# Editing an antibody Fv against a Kocuria 4'-phosphopantetheinyl transferase superfamily protein

Target (residues written without a prefix): MGAVGVVALCAEGQVGIDIEAAGSAAFVGFDDVALHPAEHCTTDEERTRLWVRKEAILKAHGTGLVTDPRELRLDDDGTVLEGPPATVIDLDMGPGWTCAVAVTPPGPIKTVLV

Starting Fv (heavy chain H:, light chain L:, each numbered sequentially): VH: QVQLVQSGAEVKKPGASVKVSCKASGYTLTSLNIHWVRQAPGQGLEYMGWINFTSGRTNYAQKFQGRVTMTRDTSISTVYMEVRRLRSDDTAVYYCATLQDYSSVWGQGTLVTVSS VL: DIVMTQSPSSLSASVGDRVTITCRASQNINIHLHWYQHEPGKAPKLLIYAASNLQGGVTSRFSGSGSGTDFTLTISTLQPEDFATYYCLQYYESPRTFGGGTKVDIK

Co-folded model of the target and the binder:
């Protein structure tokens, strides 16, 4: 399963990355375990995108900051509105994949296609 | 890195429709939301809504729900914003933009004039 | 919708003046506010993101402060190129909303 690899580097701060099969967050009860009360998802693609963004952010912060994804609140662009601050962007890895990279502290992320 | 280039000015009569294009160029991630903002003469900036480039999902501010339709053509990296049943108070410069924390890229603006 | 009340709506100032512009949000928006400069005939330009962070390429004469409901944009020493209209934008809740703008004119 890994037709494409992604490497994230950060000169200062911490980085996290996550990738999932498109739509793979499609189980009953996802909203109850993953969504902040102010977040809304209507499709499996939206759920997977939100999940992947949150996982990238949690990985960037590591252990000891946020362990419950419901404590993070993201807007539709992936901006962290509540929870530990980070910048997250989506990466296009092809039609079968949902991928995001996050950095802490918040700041611009540059991508390079190799 | 992302650049947004909009279609040219339009003059329309009341009751007509207008469709403004916004082409993304440079290195772009296909999951970007493209936001639309307008400014009528003598007025402030007014937020209209967004379209997700990859999925085509849209979100419209309540004032524009029902009259505005946003679409995209991924093959040419372009989003479109259409306003139907134009009125004179729809005269404005319309902008497409990315509105992220650390970055904000705006199109050059498209003047739409609605006059009888 | 979150209402952003921006003050003053306009002001006249001389080159060299210190200028202060405020926005008040109708509810707590934490730090989720941007400041934009808008010159006639040009696209809006991001000056300050997340209340206090200077955008790259923006002169350090601009600074932002505040959190919660009260926010301030400061121009320390006004220059001829700073005569424009300034807007705050909240992005804490949908829909995003702009303040009414502050037009800065030469005295």
């Amino acid at each position: 399963m890994g037709a494409v690899g992604v490497v994230a580097l950060c000169a200062e701060g911490q980085v996290g990355i996550d990738i999932e099969a498109a739509g793979s967050a499609a189980f009953v009860g996802f909203d109850d375990v993953a969504l902040h009360p102010a977040e809304h998802c209507t499709t499996d693609e939206e759920r997977t995108r939100l999940w992947v963004r949150k996982e990238a952010i949690l990985k960037a912060h590591g252990t000891g900051l946020v362990t419950d994804p419901r404590e993070l609140r993201l807007d539709d662009d992936g901006t962290v509105l509540e929870g530990p601050p980070a910048t997250v962007i989506d990466l296009d890895m092809g039609p079968g994949w949902t991928c995001a990279v996050a950095v802490t502290p918040p700041g611009p992320i540059k991508t390079v296609l190799v | 890195q992302v650049q947004l280039v909009q279609s040219g000015a339009e003059v329309k009569k009341p009751g007509a429709s207008v469709k403004v294009s916004c082409k993304a160029s440079g290195y772009t991630l296909t999951s970007l939301n493209i936001h639309w903002v307008r400014q009528a003469p003598g007025q402030g900036l007014e937020y209209m809504g967004w379209i997700n480039f990859t999925s085509g999902r849209t979100n419209y501010a309540q004032k524009f729900q029902g009259r505005v339709t946003m679409t995209r053509d991924t093959s040419i990296s372009t989003v479109y914003m259409e306003v139907r049943r134009l009125r004179s108070d729809d005269t404005a410069v319309y902008y497409c933009a990315t509105l992220q924390d650390y970055s904000s890229v705006w199109g050059q603006g498209t003047l739409v004039t609605v006059s009888s | 919708d979150i209402v952003m009340t921006q003050s003053p709506s306009s002001l006249s100032a001389s080159v060299g003046d210190r200028v202060t512009i405020t926005c008040r949000a109708s509810q707590n928006i934490n730090i989720h506010l941007h400041w934009y400069q808008h010159e006639p005939g040009k696209a809006p330009k991001l000056l300050i993101y997340a209340a206090s962070n200077l955008q790259g390429g923006v002169t350090s004469r601009f600074s932002g402060s505040g959190s919660g409901t009260d926010f301030t944009l400061t121009i320390s020493t006004l220059q001829p190129e700073d005569f424009a209209t300034y807007y705050c934008l909240q992005y804490y809740e949908s829909p995003r909303t702009f303040g009414g703008g502050t037009k800065v004119d030469i005295k």

All structures and binding outcomes here were computed, and none was tested by experiment.

## 1. H:T30I and H:Y102F

H:T30I with H:Y102F — predicted call: better than the starting design. In CDR-H1, isoleucine lay against D92 as threonine had. In CDR-H3, the ring at H:102 kept T87 and G107 and exchanged P108 for P106. Losing the hydroxyl may have suited this proline-rich loop, though neither edit was isolated here. The variant became the reference.

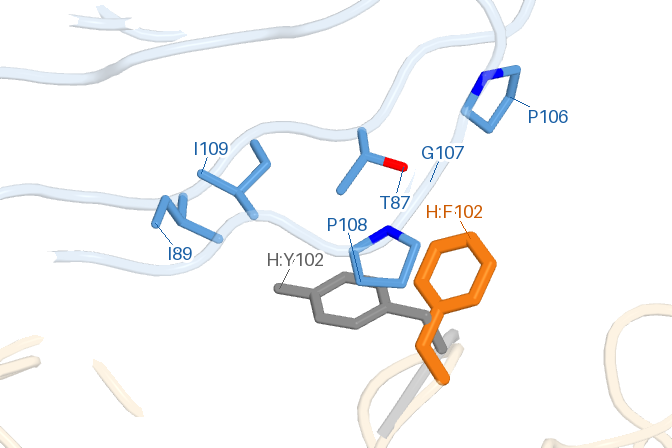
H:Y102F near T87, P106, G107 and P108, with the old side chain gray, the new one orange and target residues blue. In every panel, a dashed line is a polar contact in that particular model; the discussion ignores those that don't recur across predictions.

## 2. L:R96K

In silico, the L:R96K variant's affinity improved over the reference. This CDR-L3 position formed salt bridges with D75 and D77 both before and after, so the contacts did not explain the gain. Lysine's compact charged tip may have fitted the acidic loop more easily. The edit was carried forward.

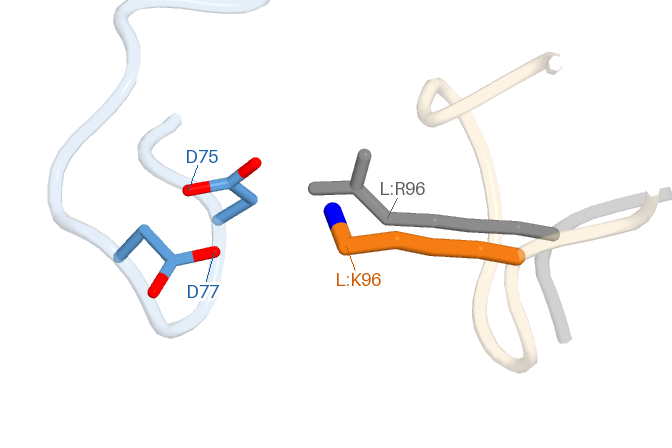
L:R96K beside D75 and D77.

## 3. H:I30T

Carrying H:I30T, the binder was predicted to bind less well than the reference. The isoleucine had by now only grazed D90 and T111, whereas threonine rested against D92. H:S31 gained a different hydrogen bond to D90, but the backbone bonds from H:T28 to T111, H:L29 to D92 and H:S31 to D90 disappeared. Isoleucine probably helped by positioning CDR-H1, and it stayed.

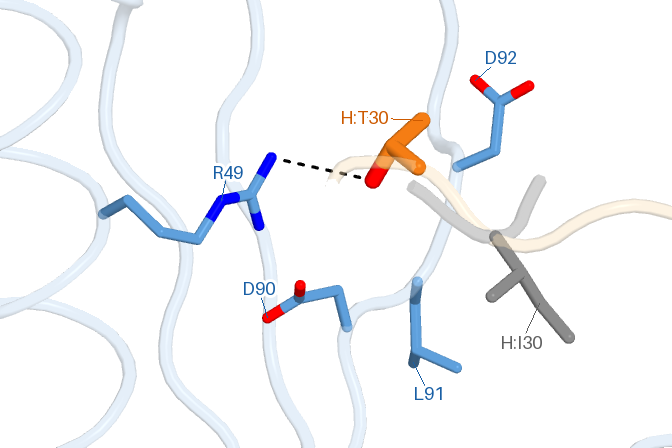
H:I30T near D90, L91 and D92, with the old binder laid onto the new pose.

## 4. H:N52R and H:Q100R

When H:N52R and H:Q100R were introduced, modelled binding improved. In CDR-H2, H:N52 had made no lasting contact; arginine reached the D76 backbone and lay along R49, despite the nearby positive charges of R49 and R53. In CDR-H3, H:R100 kept glutamine's contact with D77 and added hydrogen bonds to the D77 and V88 backbones. Long hydrogen-bond donors plausibly suited this acidic region, but the credit could not be divided. Both edits entered the reference.

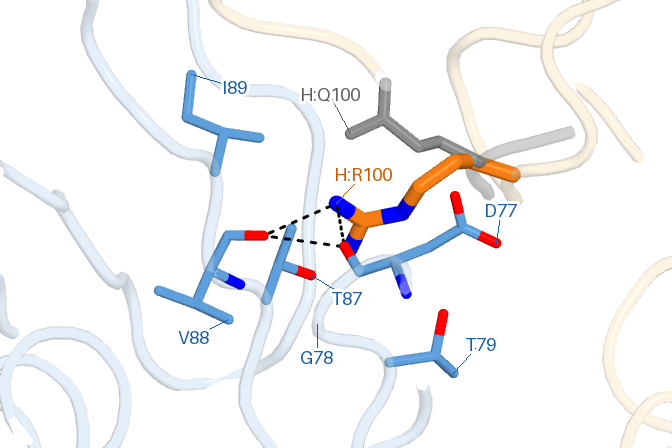
H:Q100R among D77, G78, T79 and V88.

## 5. H:T54S and L:E93P

Computed for H:T54S with L:E93P: much weaker binding. No reliable pose emerged. In the reference, H:T54 of CDR-H2 touched D92, and L:E93 of CDR-L3 formed a salt bridge with R73. Serine removed a methyl group, while proline removed the charge and constrained the backbone. Either could have mattered, and both were dropped.

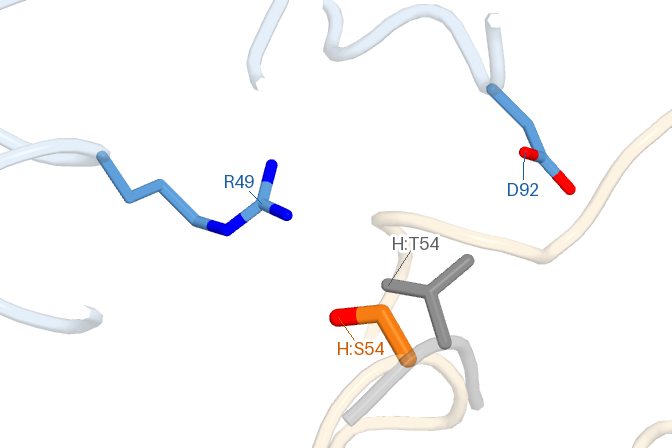
H:T54S near R49 and D92, with the variant laid onto the earlier design's pose.

## 6. H:L29E and H:R100L

H:L29E with H:R100L — predicted call: far worse. The complex could not be modelled with confidence. Glutamate put a charge where leucine had met hydrophobic L113, close to acidic D92. Leucine at H:100 could not supply arginine's side-chain hydrogen bonds to D77 and V88. Both were plausible liabilities, and the reference stood.

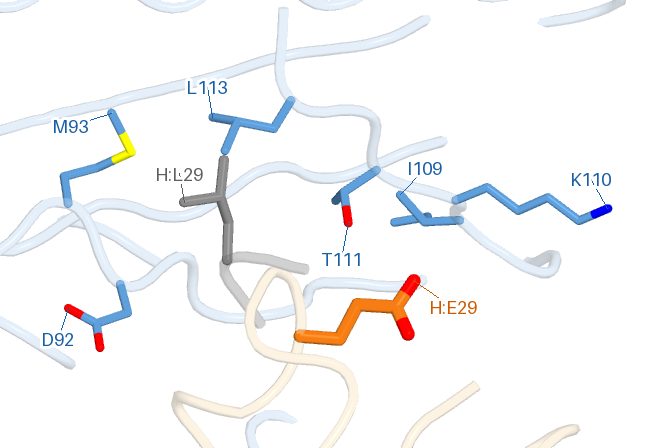
H:L29E near D92, T111 and L113, with the variant laid onto the earlier design's pose.

## 7. H:Y27R and H:F102Y

In silico, affinity declined sharply with H:Y27R and H:F102Y. H:Y27 in CDR-H1 had no persistent target contact, and arginine merely brushed D92 and L113. Tyrosine at H:102 touched T87 instead of P106. H:R57 gained a hydrogen bond to T42, but H:T28 lost T111 and L113, and H:L29 lost its backbone bond to D92. A displaced CDR-H1 may have contributed. Neither edit was kept.

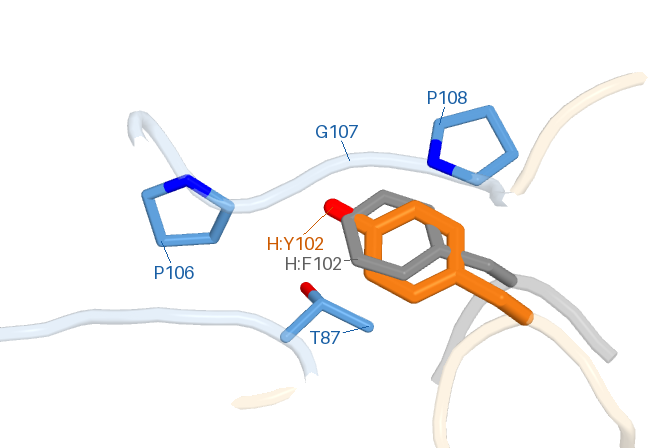
H:F102Y beside T87, P106, G107 and P108.

## 8. H:Y27L and L:Y91R

Carrying H:Y27L and L:Y91R, the binder was about unchanged in predicted binding. H:27 still made no steady contact. In CDR-L3, tyrosine had lain against T79 and L81; arginine instead hydrogen-bonded to T79 and formed salt bridges with D75 and D77. Meanwhile L:K96 lost its bridge to D75, and H:R100 its packing against D77. The new charge seemed to compete for partners already engaged. The reference was retained.

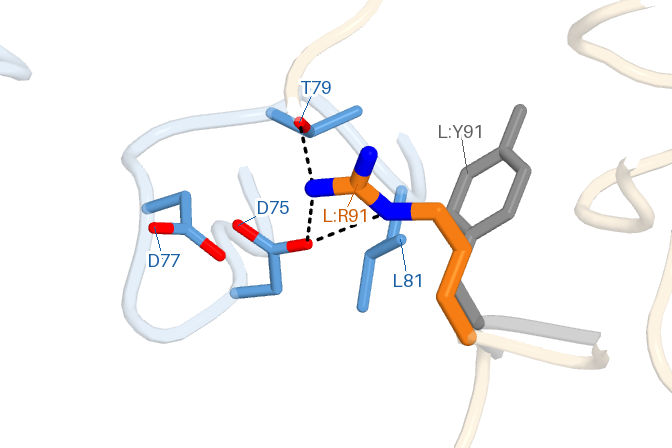
L:Y91R among D75, D77, T79 and L81.

## 9. H:Y27M and H:F102N

When H:Y27M and H:F102N were introduced, predicted binding weakened. Methionine found no stable partner. Asparagine hydrogen-bonded to T87 but gave up the ring's contact with P106, G107 and P108, probably a poor exchange. H:D101 gained contact with T79, while hydrogen bonds from H:W50 to D76 and H:R100 to D77 were lost. The pair was discarded.

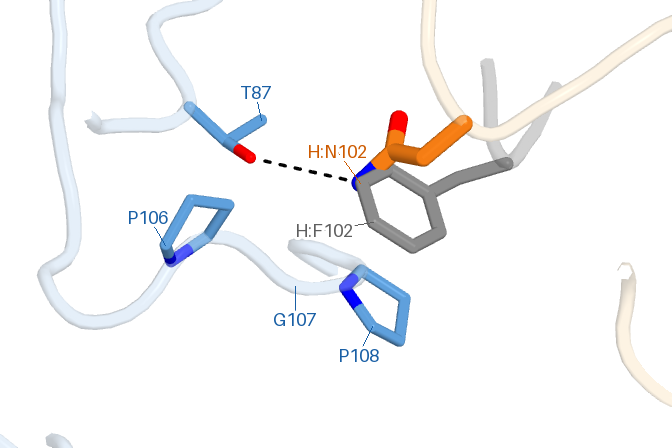
H:F102N near T87, P106, G107 and P108.

## 10. H:L29T and L:K96R

Computed for H:L29T with L:K96R: weaker binding. Threonine kept the backbone bond to D92 but traded nonpolar contact with L113 for a hydrogen bond to T111. H:T28 lost T111 and L113, and H:F102 lost P106. Arginine at L:96 bridged the same aspartates, yet reversed the favorable edit of variant 2, so threonine alone could not be blamed. Neither was adopted.

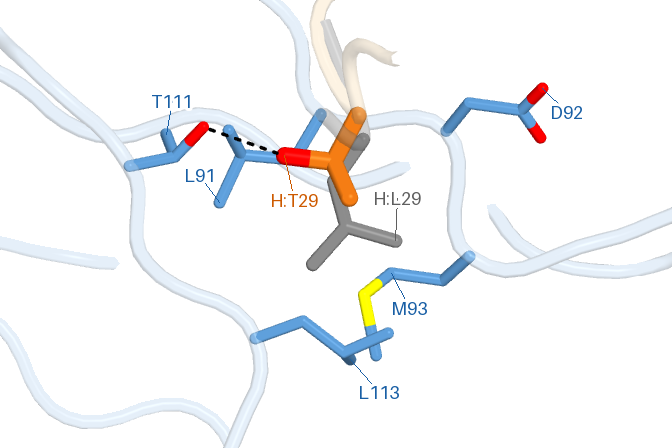
H:L29T near D92, T111 and L113.

## 11. H:R100N and H:F102W

H:R100N with H:F102W — predicted call: far worse. With no dependable pose, the new contacts were unknown. Asparagine may have been too short to span the D77 and V88 backbones, and tryptophan too bulky for the P106–P108 loop. The reference stayed in place.

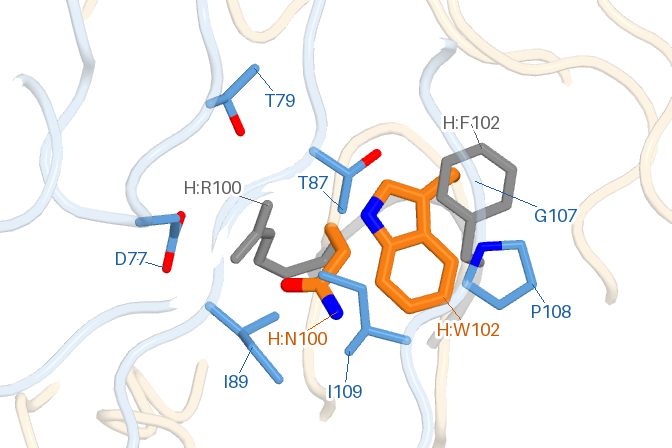
H:R100N and H:F102W near D77, T87, G107 and P108.

## 12. H:F102Q

In silico, the H:F102Q variant's affinity fell below the reference. Where phenylalanine had rested on P106, G107 and P108, glutamine only skimmed T87, G107 and P108. H:T28 also lost contact with L113. This single edit suggested that a flexible amide was a poor substitute for a nonpolar ring against the prolines. Phenylalanine stayed.

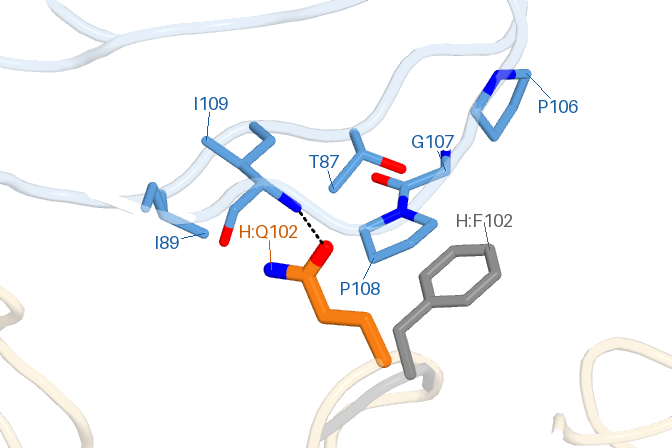
H:F102Q beside T87, P106, G107 and P108.

## 13. H:Y27N and L:H32E

Carrying H:Y27N and L:H32E, the binder was severely impaired in modelled binding. Asparagine gained a hydrogen bond to T111, while H:T28 lost T111 and L113, and H:R52 left R49. In CDR-L1, glutamate still touched L81 but lacked histidine's hydrogen bond to its backbone. A carboxylate cannot donate such a bond and may also have been unwelcome on this acidic surface. Both edits were dropped.

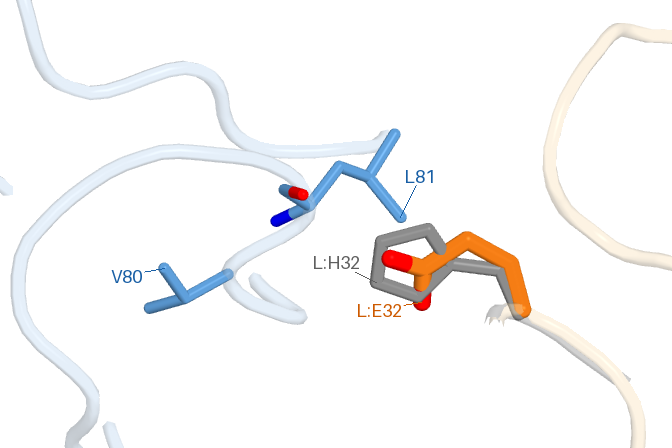
L:H32E beside V80 and L81.

## 14. H:T54M and H:F102L

When H:T54M and H:F102L were introduced, predicted binding weakened greatly. Methionine did not maintain threonine's contact with D92. Leucine reached G107 but neither proline, hinting that H:102 needed ring shape as well as hydrophobicity, though the paired edit left this uncertain. H:T28 also lost L113, and H:W50 its hydrogen bond to D76. The reference stood.

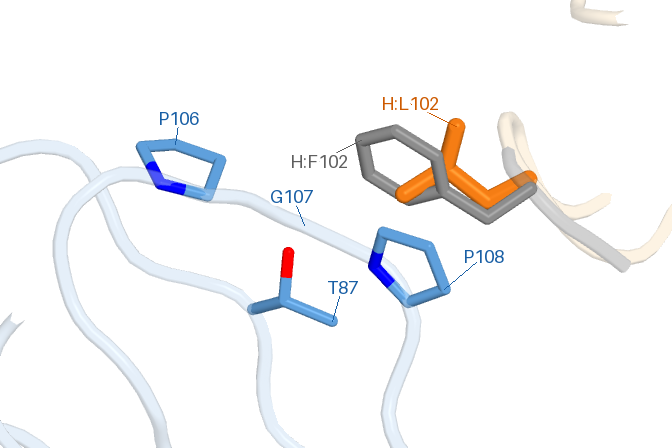
H:F102L near T87, P106, G107 and P108.

## 15. L:Y91L and L:Y92F

Computed for L:Y91L with L:Y92F: much weaker binding. The variant yielded no trustworthy pose. L:Y91 had covered T79 and L81, while L:Y92 had lain against R73 and L81 and hydrogen-bonded to R73 and E82. Removing one ring and the neighboring hydroxyl may have undermined the hold of CDR-L3. Both tyrosines were retained.

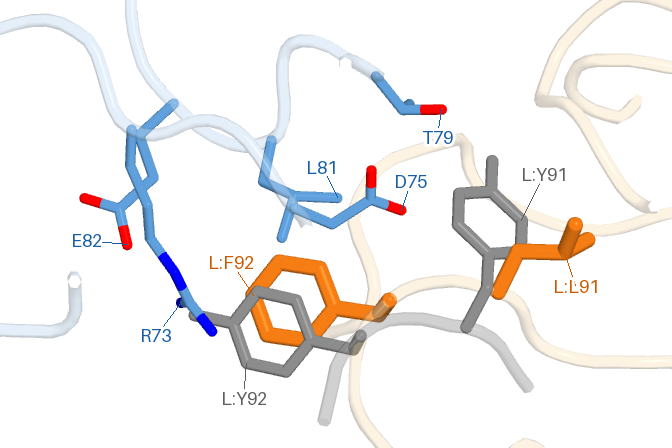
L:Y91L and L:Y92F near R73, T79, L81 and E82.

## 16. H:L29H and H:S31Y

H:L29H with H:S31Y — predicted call: worse. Histidine preserved leucine's contacts with D92 and L113. Serine had sat against D90, bonded backbone to backbone; tyrosine instead touched and hydrogen-bonded to D92. The larger residue may have disturbed pairing with the target strand. H:T28 also lost L113, H:W50 its bond to D76, and H:R52 its packing against R49. Neither edit was kept.

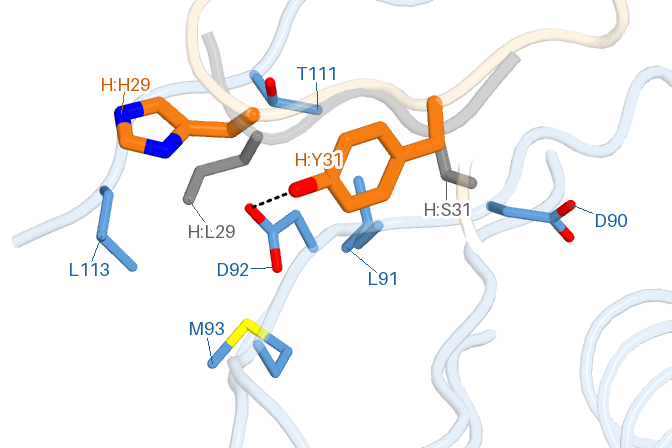
H:L29H and H:S31Y near D90, D92 and L113.

## 17. H:L29W and H:H35R

In silico, affinity declined steeply with H:L29W and H:H35R. Tryptophan kept D92 and L113 and added T111, while H:T28 lost L113. At the end of CDR-H1, arginine replaced histidine's hydrogen bond to D77 with salt bridges to D76 and D77, and L:K96 lost its bridge to D77. As in variant 8, an added arginine appeared to displace an existing partner, though tryptophan's bulk may also have hurt. The pair was discarded.

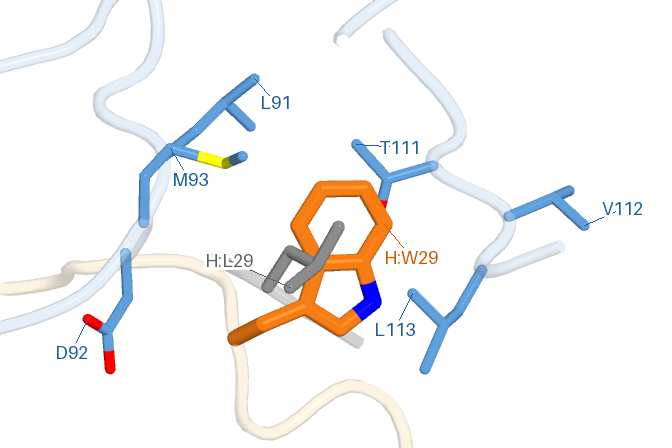
H:L29W near D92, T111, V112 and L113.

## What the predictions favored for this target

The best design was variant 4, carrying H:T30I, H:N52R, H:Q100R, H:Y102F and L:R96K. It had a confidently modelled interface and was predicted to bind far better than the start.

Final sequence: VH: QVQLVQSGAEVKKPGASVKVSCKASGYTLISLNIHWVRQAPGQGLEYMGWIRFTSGRTNYAQKFQGRVTMTRDTSISTVYMEVRRLRSDDTAVYYCATLRDFSSVWGQGTLVTVSS VL: DIVMTQSPSSLSASVGDRVTITCRASQNINIHLHWYQHEPGKAPKLLIYAASNLQGGVTSRFSGSGSGTDFTLTISTLQPEDFATYYCLQYYESPKTFGGGTKVDIK

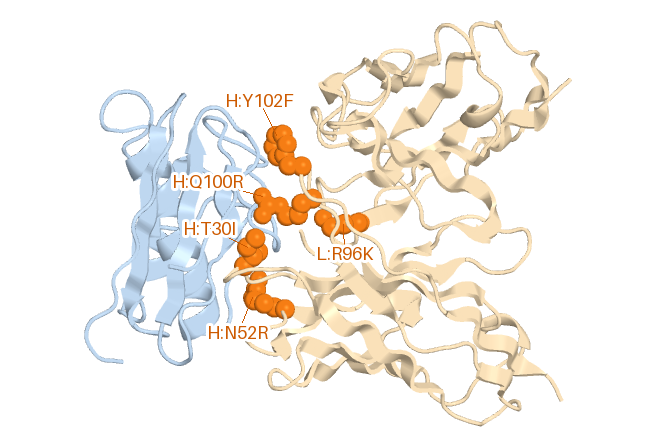
The whole final complex, with the target pale blue, the binder pale orange and side chains that differ from the start as orange spheres.

At the acidic D75–D77 loop, the predictions favored lysine over arginine at L:96, with hydrogen-bond donors at H:N33, H:H35, H:W50, H:R52 and H:R100. Variants with further arginines aimed at this loop lost existing contacts and brought no gain. At the edges, H:R57 paired with E46 and L:E93 with R73.

Along D90–D92 and T111–L113, they favored a CDR-H1 that kept its backbone hydrogen bonds, with isoleucine at H:30, leucine at H:29 and a small serine at H:31. H:T54 also touched D92. The P106–P108 loop was best served by phenylalanine at H:102, and the surface around L81 by L:H32, L:Y91 and L:Y92.

The predictions disfavored variants that added acidic side chains, shortened H:R100, replaced H:F102 or loosened CDR-H1. Most of these edits came in pairs, so the single-edit evidence for H:I30, H:F102 and L:K96 was the firmest.